# A nanobody against a Nematocida Sm domain-containing protein

Target sequence: MEQISEFIDCPVSVRTYCGSNYYGTLLAIDQYLNIVLQNATIDSGIKKGFLFVKGSNILLLTLVE

Starting nanobody (VHH): QVQLQESGGGLVQAGDSLRLSCTTSGSTFGINVMGWFRQAPGEEREFGASISRSGIIDYADSVKGRFTISRDNAKNTVYLQMNSLKAEDTAVYYCAAGSSIINRDPEDYDYWGQGTQVTVSS

Structure prediction before any mutation:
């Protein structure tokens, strides 16, 4: 049972342990904190329609205003 | 101004349980994630557990299954139930608060408590 719908469809940023930053719309998050971002932008300017981020790689996840 | 106050620390024997509390006073505007970190002598501050305002929970592997974090938003209080304590759990435990949903980085938290000592003797 997921308790996370409050943040679904909200813009978020993700910082990873390797120092990358991702920006996009939070589509999904599971109990292991794996996430899927829609329309993601990666630090380098690379864009992805969907980006999967493994929960073990997340250093921080925050709402973007 | 936000202040965090930990309580519940103490000296216990291996196998015992303790419950830590962290109460937030002042404005809670902008606070989302609350977490517990710990620091043993001579070591860096280590992530233990966190819980977002909506209930998203994150545990470090070293405490998963033994520690349980919970939150009472009406009382502005976060709890850490620590079961099956081991000598390696001996540390100062710090409560922290920030604006993120998930936050494992001690340098990114906005507010910190003063810490409460937990000592586990064998």
């Amino acid at each position: 049972m997921e308790q996370i719908s409050e943040f679904i469809d909200c813009p978020v940023s993700v910082r990873t342990y390797c120092g990358s930053n991702y920006y996009g719309t939070l589509l999904a998050i599971d109990q292991y904190l794996n996430i899927v971002l829609q329309n993601a932008t990666i630090d380098s300017g690379i864009k992805k329609g969907f980006l999967f981020v493994k929960g073990s790689n997340i250093l921080l996840l925050t709402l973007v205003e | 101004q936000v202040q965090l106050q930990e309580s519940g620390g103490g000296l216990v024997q291996a196998g015992d349980s303790l419950r830590l509390s962290c109460t937030t006073s002042g404005s809670t505007f902008g606070i989302n994630v609350m977490g517990w970190f710990r620091q043993a002598p001579g070591e860096e501050r280590e992530f233990g557990a966190s819980i977002s305002r909506s209930g998203i929970i994150d545990y470090a592997d070293s405490v998963k299954g033994r520690f349980t974090i919970s939150r009472d938003n009406a009382k502005n209080t976060v709890y850490l139930q620590m079961n099956s304590l081991k000598a390696e759990d001996t540390a100062v435990y710090y409560c922290a608060a920030g604006s993120s949903i998930i936050n494992r980085d001690p340098e990114d938290y906005d507010y910190w408590g003063q810490g409460t000592q937990v000592t586990v003797s064998s």

The target is an Sm domain-containing protein from Nematocida. The binder's CDR3 runs along the target's Leu59 to Thr62 strand, pairing backbone to backbone with Leu59 and Leu61. CDR2 covers the target's Ile4, Phe7 and Leu33, and the binder's Arg53 forms a salt bridge with the target's Glu6.

Nothing here is measured: all structures and outcomes are computed predictions. Both chains are numbered sequentially, without an antibody numbering scheme. Replacements are always in the binder, and each mutant is built on and compared with the incumbent, the best design so far.

## The two loops across the site

Carrying p.Ile56Phe + p.Asp58Ile + p.Arg104Lys, the binder is predicted to be far weaker than the starting design. No reliable complex emerges. The original Arg104 lies against the target's Tyr17 and hydrogen-bonds to the target backbone at Gly55 and Ile58. Lysine has fewer donors, but the CDR2 replacements could equally be responsible.

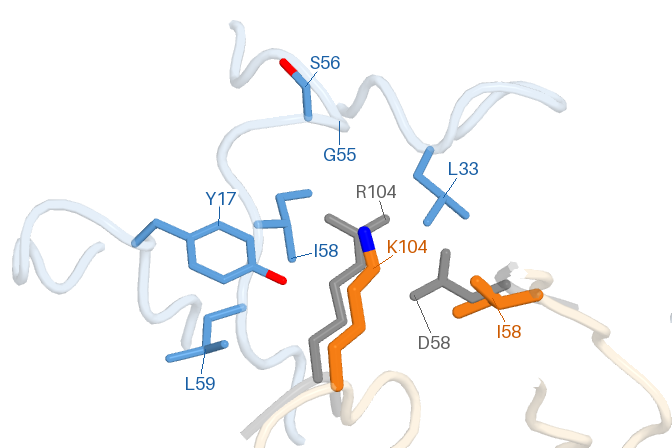
The p.Arg104Lys and p.Asp58Ile replacements near target Tyr17, Leu33, Gly55 and Ile58, with old side chains gray, new ones orange and target residues blue. Only one of the repeated predictions is pictured each time, with dashes for its possible hydrogen bonds; some don't hold up in repeat predictions, and the text doesn't count them.

Taken as a whole, the p.Ile57Leu + p.Ile101Phe mutant is expected to bind far less tightly. Its placement is uncertain. Binder Ile57 only grazes the target, whereas Ile101 sits among the target's Phe7, Leu61 and Leu63, where a rigid ring may not fit.

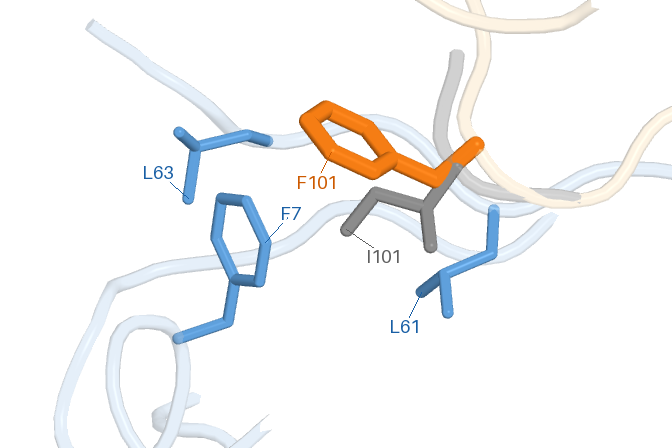
The p.Ile101Phe replacement beside target Phe7, Leu61 and Leu63.

Once p.Ile56Leu + p.Asp105Ile + p.Asp108Glu is in the sequence, predicted affinity is higher, and this mutant becomes the incumbent. Leu56 keeps the target's Ile4 and trades Phe7 for Ile29 and Leu33. Ile105 puts a hydrocarbon instead of a charge against the target's Leu59 and also touches Arg15, with which the longer Glu108 forms a salt bridge. Binder Ile102 gains the target's Ile58, while Arg104 loses its bonds to the target's Gly55 and Ile58. Better nonpolar coverage and charge pairing plausibly share the credit.

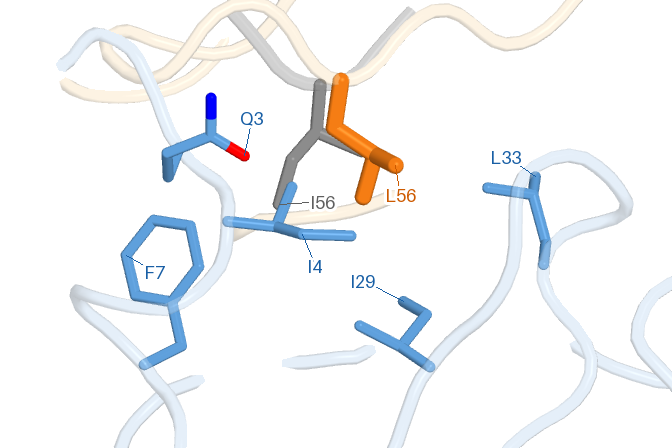
The p.Ile56Leu replacement among target Ile4, Phe7, Ile29 and Leu33.

## CDR2 and the target's N-terminal segment

Binding, given p.Ser54Arg + p.Leu56Tyr, is predicted to drop. Arg54 meets the target's Gln3 and Glu6 but gives up serine's contact with Phe7. Tyr56 keeps the target's Ile29 and Leu33 but loses Ile4, and binder Ile101 leaves the target's Leu63. The bulkier pair seems to loosen the nonpolar fit.

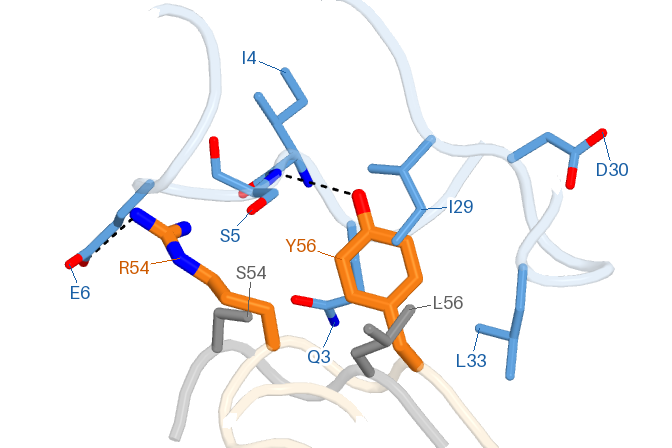
The p.Leu56Tyr and p.Ser54Arg replacements near target Gln3, Ile4, Glu6, Ile29 and Leu33.

With p.Ser54Asn + p.Asn103Asp under evaluation, the modelled result is a far looser binder. Asn54 actually adds contact with the target's Gln3 and Ile4, including a hydrogen bond to the Gln3 backbone. Asp103 stays against the target's Leu60, which binder Glu108 leaves. A new negative charge beside that leucine may be costly, though the contacts hardly explain so large a loss.

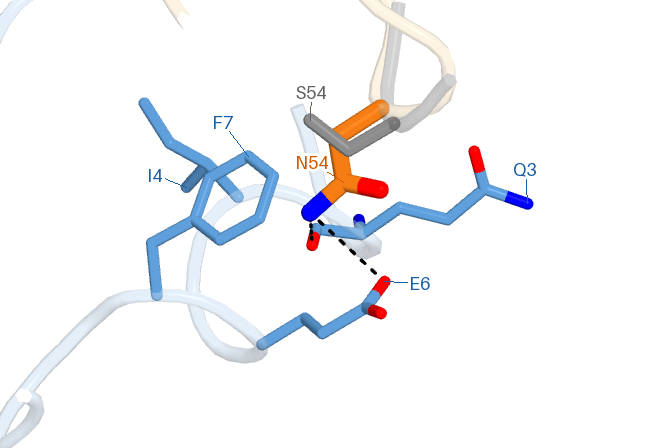
The p.Ser54Asn replacement beside target Gln3, Ile4, Glu6 and Phe7.

## The edge strand and its flanks

Carrying p.Asp58Gly + p.Ile102Leu + p.Arg104Phe, the binder is probably far weaker. Binder Gly58 all but leaves the target's Leu33, and Leu102 loses the target's Ile58. Phe104 rests on the target's Leu59 but cannot make arginine's hydrogen bond to Tyr17. Backbone pairing survives and binder Ser54 gains a hydrogen bond to the target's Glu6, so the loss likely lies in those side-chain contacts.

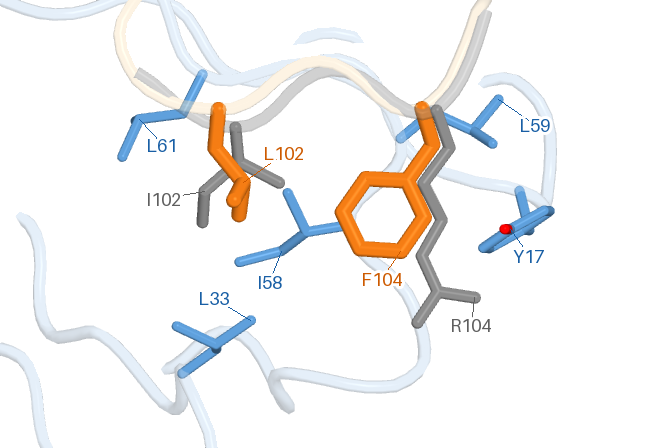
The p.Ile102Leu and p.Arg104Phe replacements near target Tyr17, Leu33, Ile58, Leu59 and Leu61.

As a pair, p.Asp58Leu + p.Glu108Asp is expected to leave the binder holding on far less tightly. The model finds no dependable arrangement. The shorter Asp108 may fall short of the target's Arg15. Leucine would seem to suit the target's Leu33, but the binder's Asp58 may matter in ways its contacts do not show.

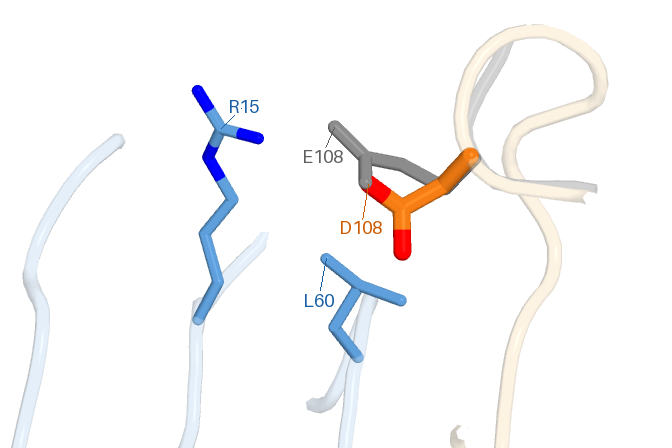
The p.Glu108Asp replacement beside target Arg15 and Leu60.

Once p.Ile101Asn + p.Ile105Gly is introduced, computed affinity is far lower. The complex is unresolved. Asparagine would put a polar amide among the target's Phe7, Leu61 and Leu63, and glycine removes the side chain covering its Arg15 and Leu59.

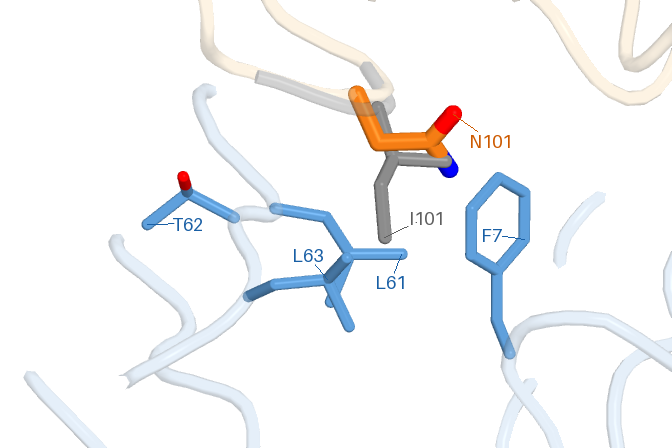
The p.Ile101Asn replacement, overlaid on the earlier design's pose, near target Phe7, Leu61 and Leu63.

Predicted binding, given p.Ser54His + p.Ser100Ala, rises, and both replacements carry forward. His54 keeps the target's Phe7, extends to Glu2, Ile4 and Glu6, and hydrogen-bonds to Glu6. A compact ring with a donor plausibly suits this partly acidic, partly oily surface. Ala100 only brushes the target's Thr62, where serine sat closely, and binder Ile105 gains the target's Leu60. Neither replacement is tested separately.

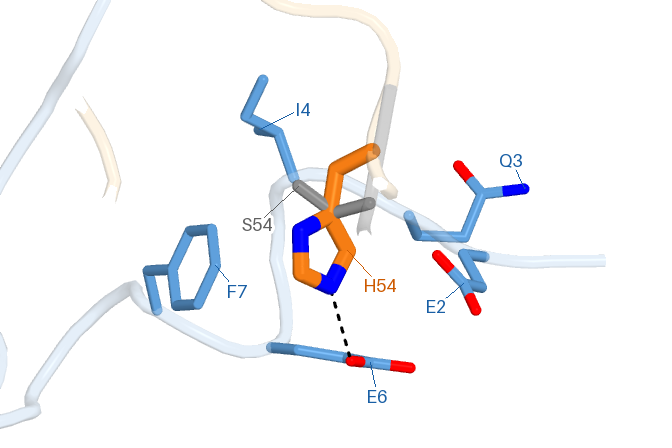
The p.Ser54His replacement beside target Glu2, Ile4, Glu6 and Phe7.

For p.Ile57Leu + p.Arg104Ile + p.Ile105Gln, the prediction is a far looser binder. No trustworthy pose results. Position 57 is peripheral, but Ile104 cannot hydrogen-bond to the target's Tyr17, and Gln105 would bring a polar group to its Leu59 and Leu60.

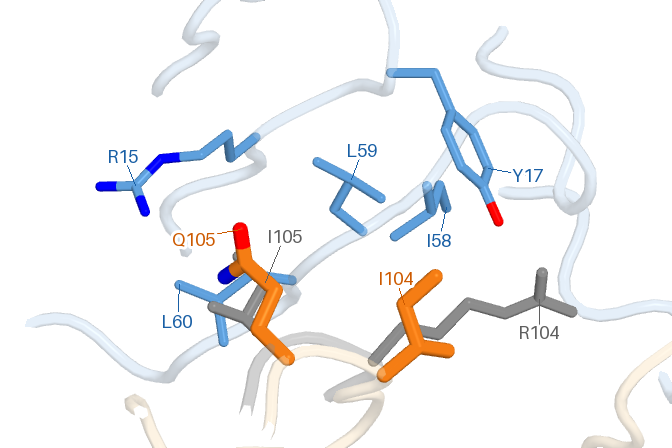
The p.Arg104Ile and p.Ile105Gln replacements near target Arg15, Tyr17, Leu59 and Leu60.

Carrying p.Arg53His + p.Asn103Val + p.Arg104Ile, the binder is probably far weaker, with no settled position on the target. Histidine, shorter and mostly neutral, is unlikely to keep Arg53's salt bridges to the target's Glu2 and Glu6. Valine replaces the amide beside the target's Leu60, and the side-chain bond to Tyr17 is again forfeited.

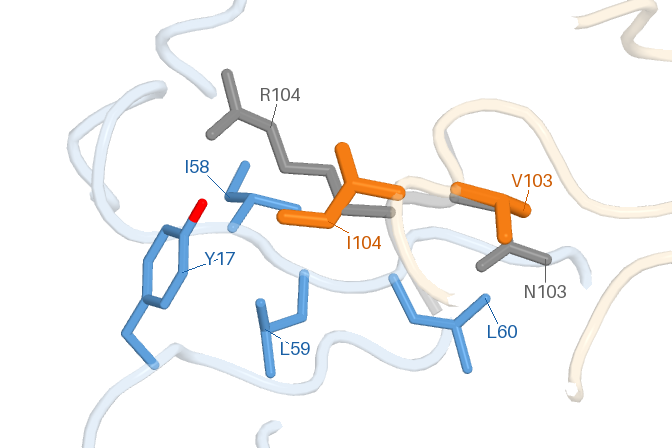
The p.Arg104Ile and p.Asn103Val replacements near target Tyr17, Leu59 and Leu60.

## The rim and the hydrophobic centre

Taken together, p.Val33Ile + p.Ile57Thr may well make the binder grip more tightly in the prediction, and this mutant is the new incumbent. Binder position 33, in CDR1, has no lasting target contact before or after. Thr57 merely skims the target's Gln31 and Leu33, and binder Leu56 loses the target's Ile4. The contacts do not explain the gain; an effect on loop shape is possible.

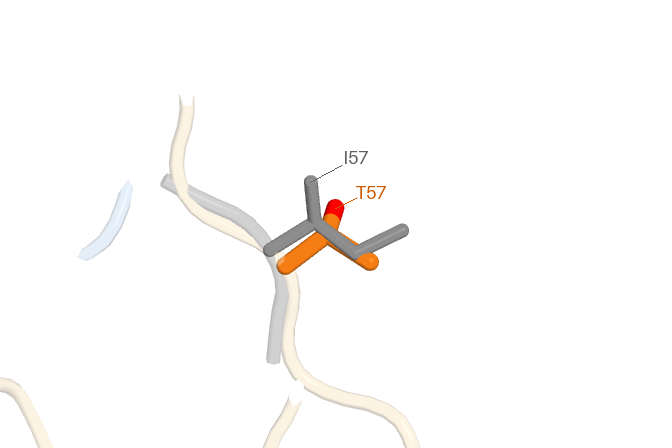
The p.Ile57Thr replacement, with no target residue near enough to draw.

Once p.Ile101Leu + p.Ile102Ser is in place, predicted affinity is far lower. Leu101 keeps isoleucine's partners, and both backbone bonds to the target's Leu61 remain. Ser102, however, loses side-chain contact with the target's Leu33, Ile58 and Leu61, while binder Leu56 shifts from the target's Ile29 to Ile4. Uncovering that nonpolar patch is the likelier cause.

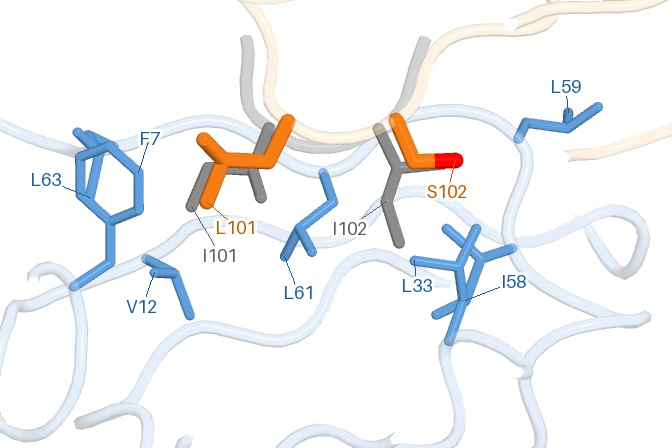
The p.Ile102Ser and p.Ile101Leu replacements among target Phe7, Leu33, Ile58, Leu61 and Leu63.

Modelled binding, given p.Ile101His + p.Asn103Phe, drops steeply. No pose is convincing. Histidine is a polar ring where isoleucine met the target's Phe7, Leu61 and Leu63, and phenylalanine may crowd its Leu60.

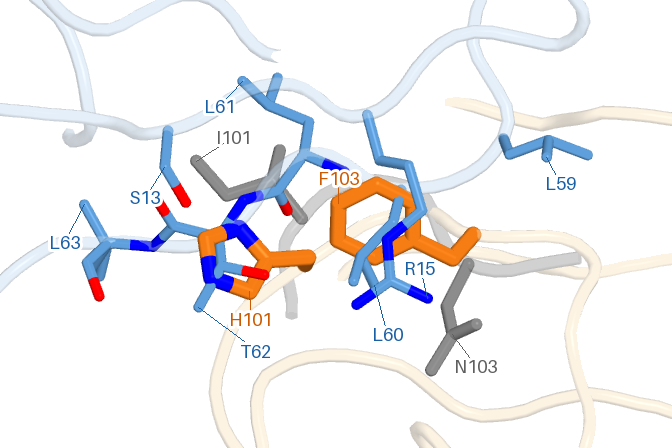
The p.Ile101His and p.Asn103Phe replacements, overlaid on the earlier design's pose, near target Leu60, Leu61 and Leu63.

When the mutant is p.Ile101Phe + p.Arg104Lys + p.Ile105Phe, the computed result is a far looser binder. Its docking is unreliable. Rings replace both isoleucines, which lie against the target's Leu61 and Leu59 respectively, and lysine may not reproduce arginine's hold on Tyr17.

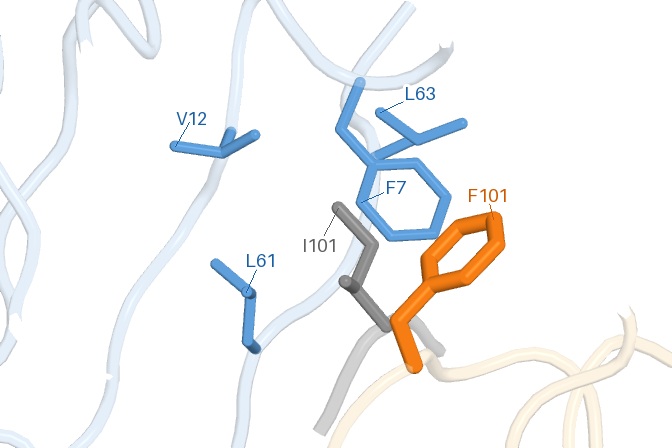
The p.Ile101Phe replacement among target Phe7, Val12, Leu61 and Leu63.

Carrying p.Ile102Val + p.Asn103Tyr, the binder is predicted to be far weaker. The interface cannot be read with confidence. Valine may underfill the space among the target's Leu33, Ile58 and Leu61, and tyrosine may be ill suited to asparagine's place beside Leu60.

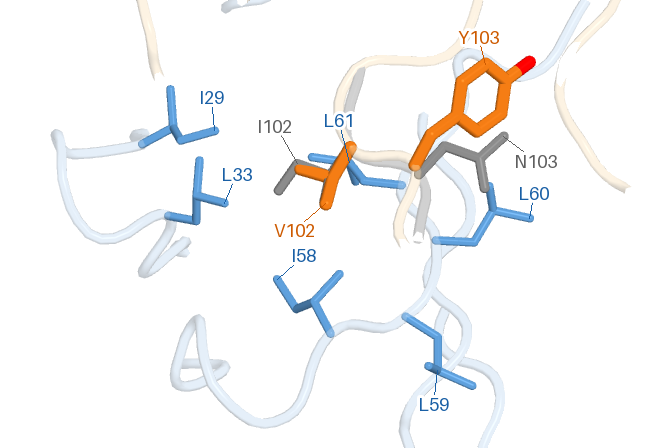
The p.Ile102Val and p.Asn103Tyr replacements near target Leu33, Ile58, Leu60 and Leu61.

Considered as a whole, the p.Gly55Ala + p.Arg104Asn mutant is expected to bind far less tightly. It has no well-defined pose. Asparagine may be too short for the target's Tyr17. Binder Gly55 makes no persistent contact, but alanine could strain the CDR2 turn.

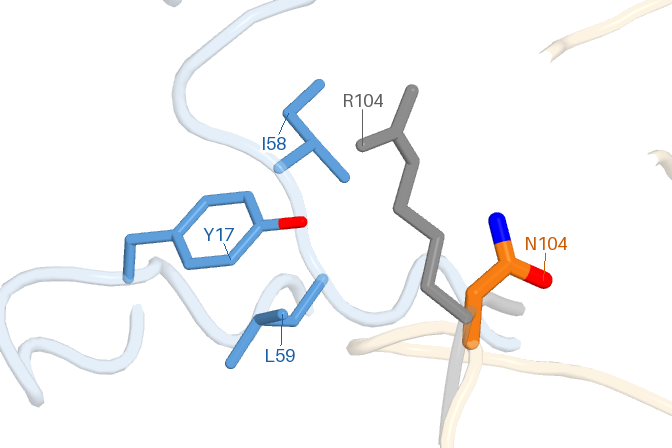
The p.Arg104Asn replacement, overlaid on the earlier design's pose, near target Tyr17, Ile58 and Leu59.

## The interface as a whole

The best design carries p.Val33Ile + p.Ser54His + p.Ile56Leu + p.Ile57Thr + p.Ser100Ala + p.Asp105Ile + p.Asp108Glu. It is predicted to bind far better than the start, and its interface is confidently modelled.

Final sequence: QVQLQESGGGLVQAGDSLRLSCTTSGSTFGINIMGWFRQAPGEEREFGASISRHGLTDYADSVKGRFTISRDNAKNTVYLQMNSLKAEDTAVYYCAAGSAIINRIPEEYDYWGQGTQVTVSS

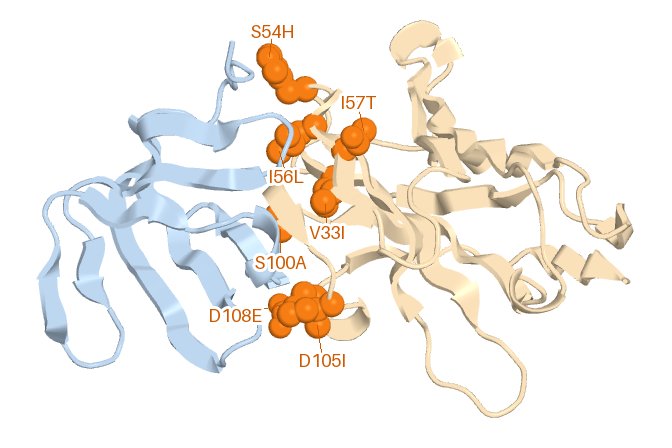
The final complex, with the target pale blue, the binder pale orange and side chains that differ from the start as orange spheres.

The predictions favor a CDR3 that pairs with the target backbone at Leu59 and Leu61 and covers the surrounding surface with aliphatic side chains. Binder Ile101 meets the target's Phe7, Leu61 and Leu63, Ile102 its Leu33, Ile58 and Leu61, and Ile105 its Arg15, Leu59 and Leu60. In CDR2, Leu56 covers the target's Ile29 and Leu33, and His54 ends up against its Ile4. Around this centre they favor long charged side chains: binder Arg53 for the target's Glu6, Arg104 for Tyr17 and Glu108 for Arg15.

They disfavor rings or polar groups at binder position 101, smaller side chains at 102, and the loss of binder Asp58, Asn103 or Arg104. Every mutant that alters one of those residues is predicted to be far weaker, but each carries more than one replacement, so the individual assignments remain inferences.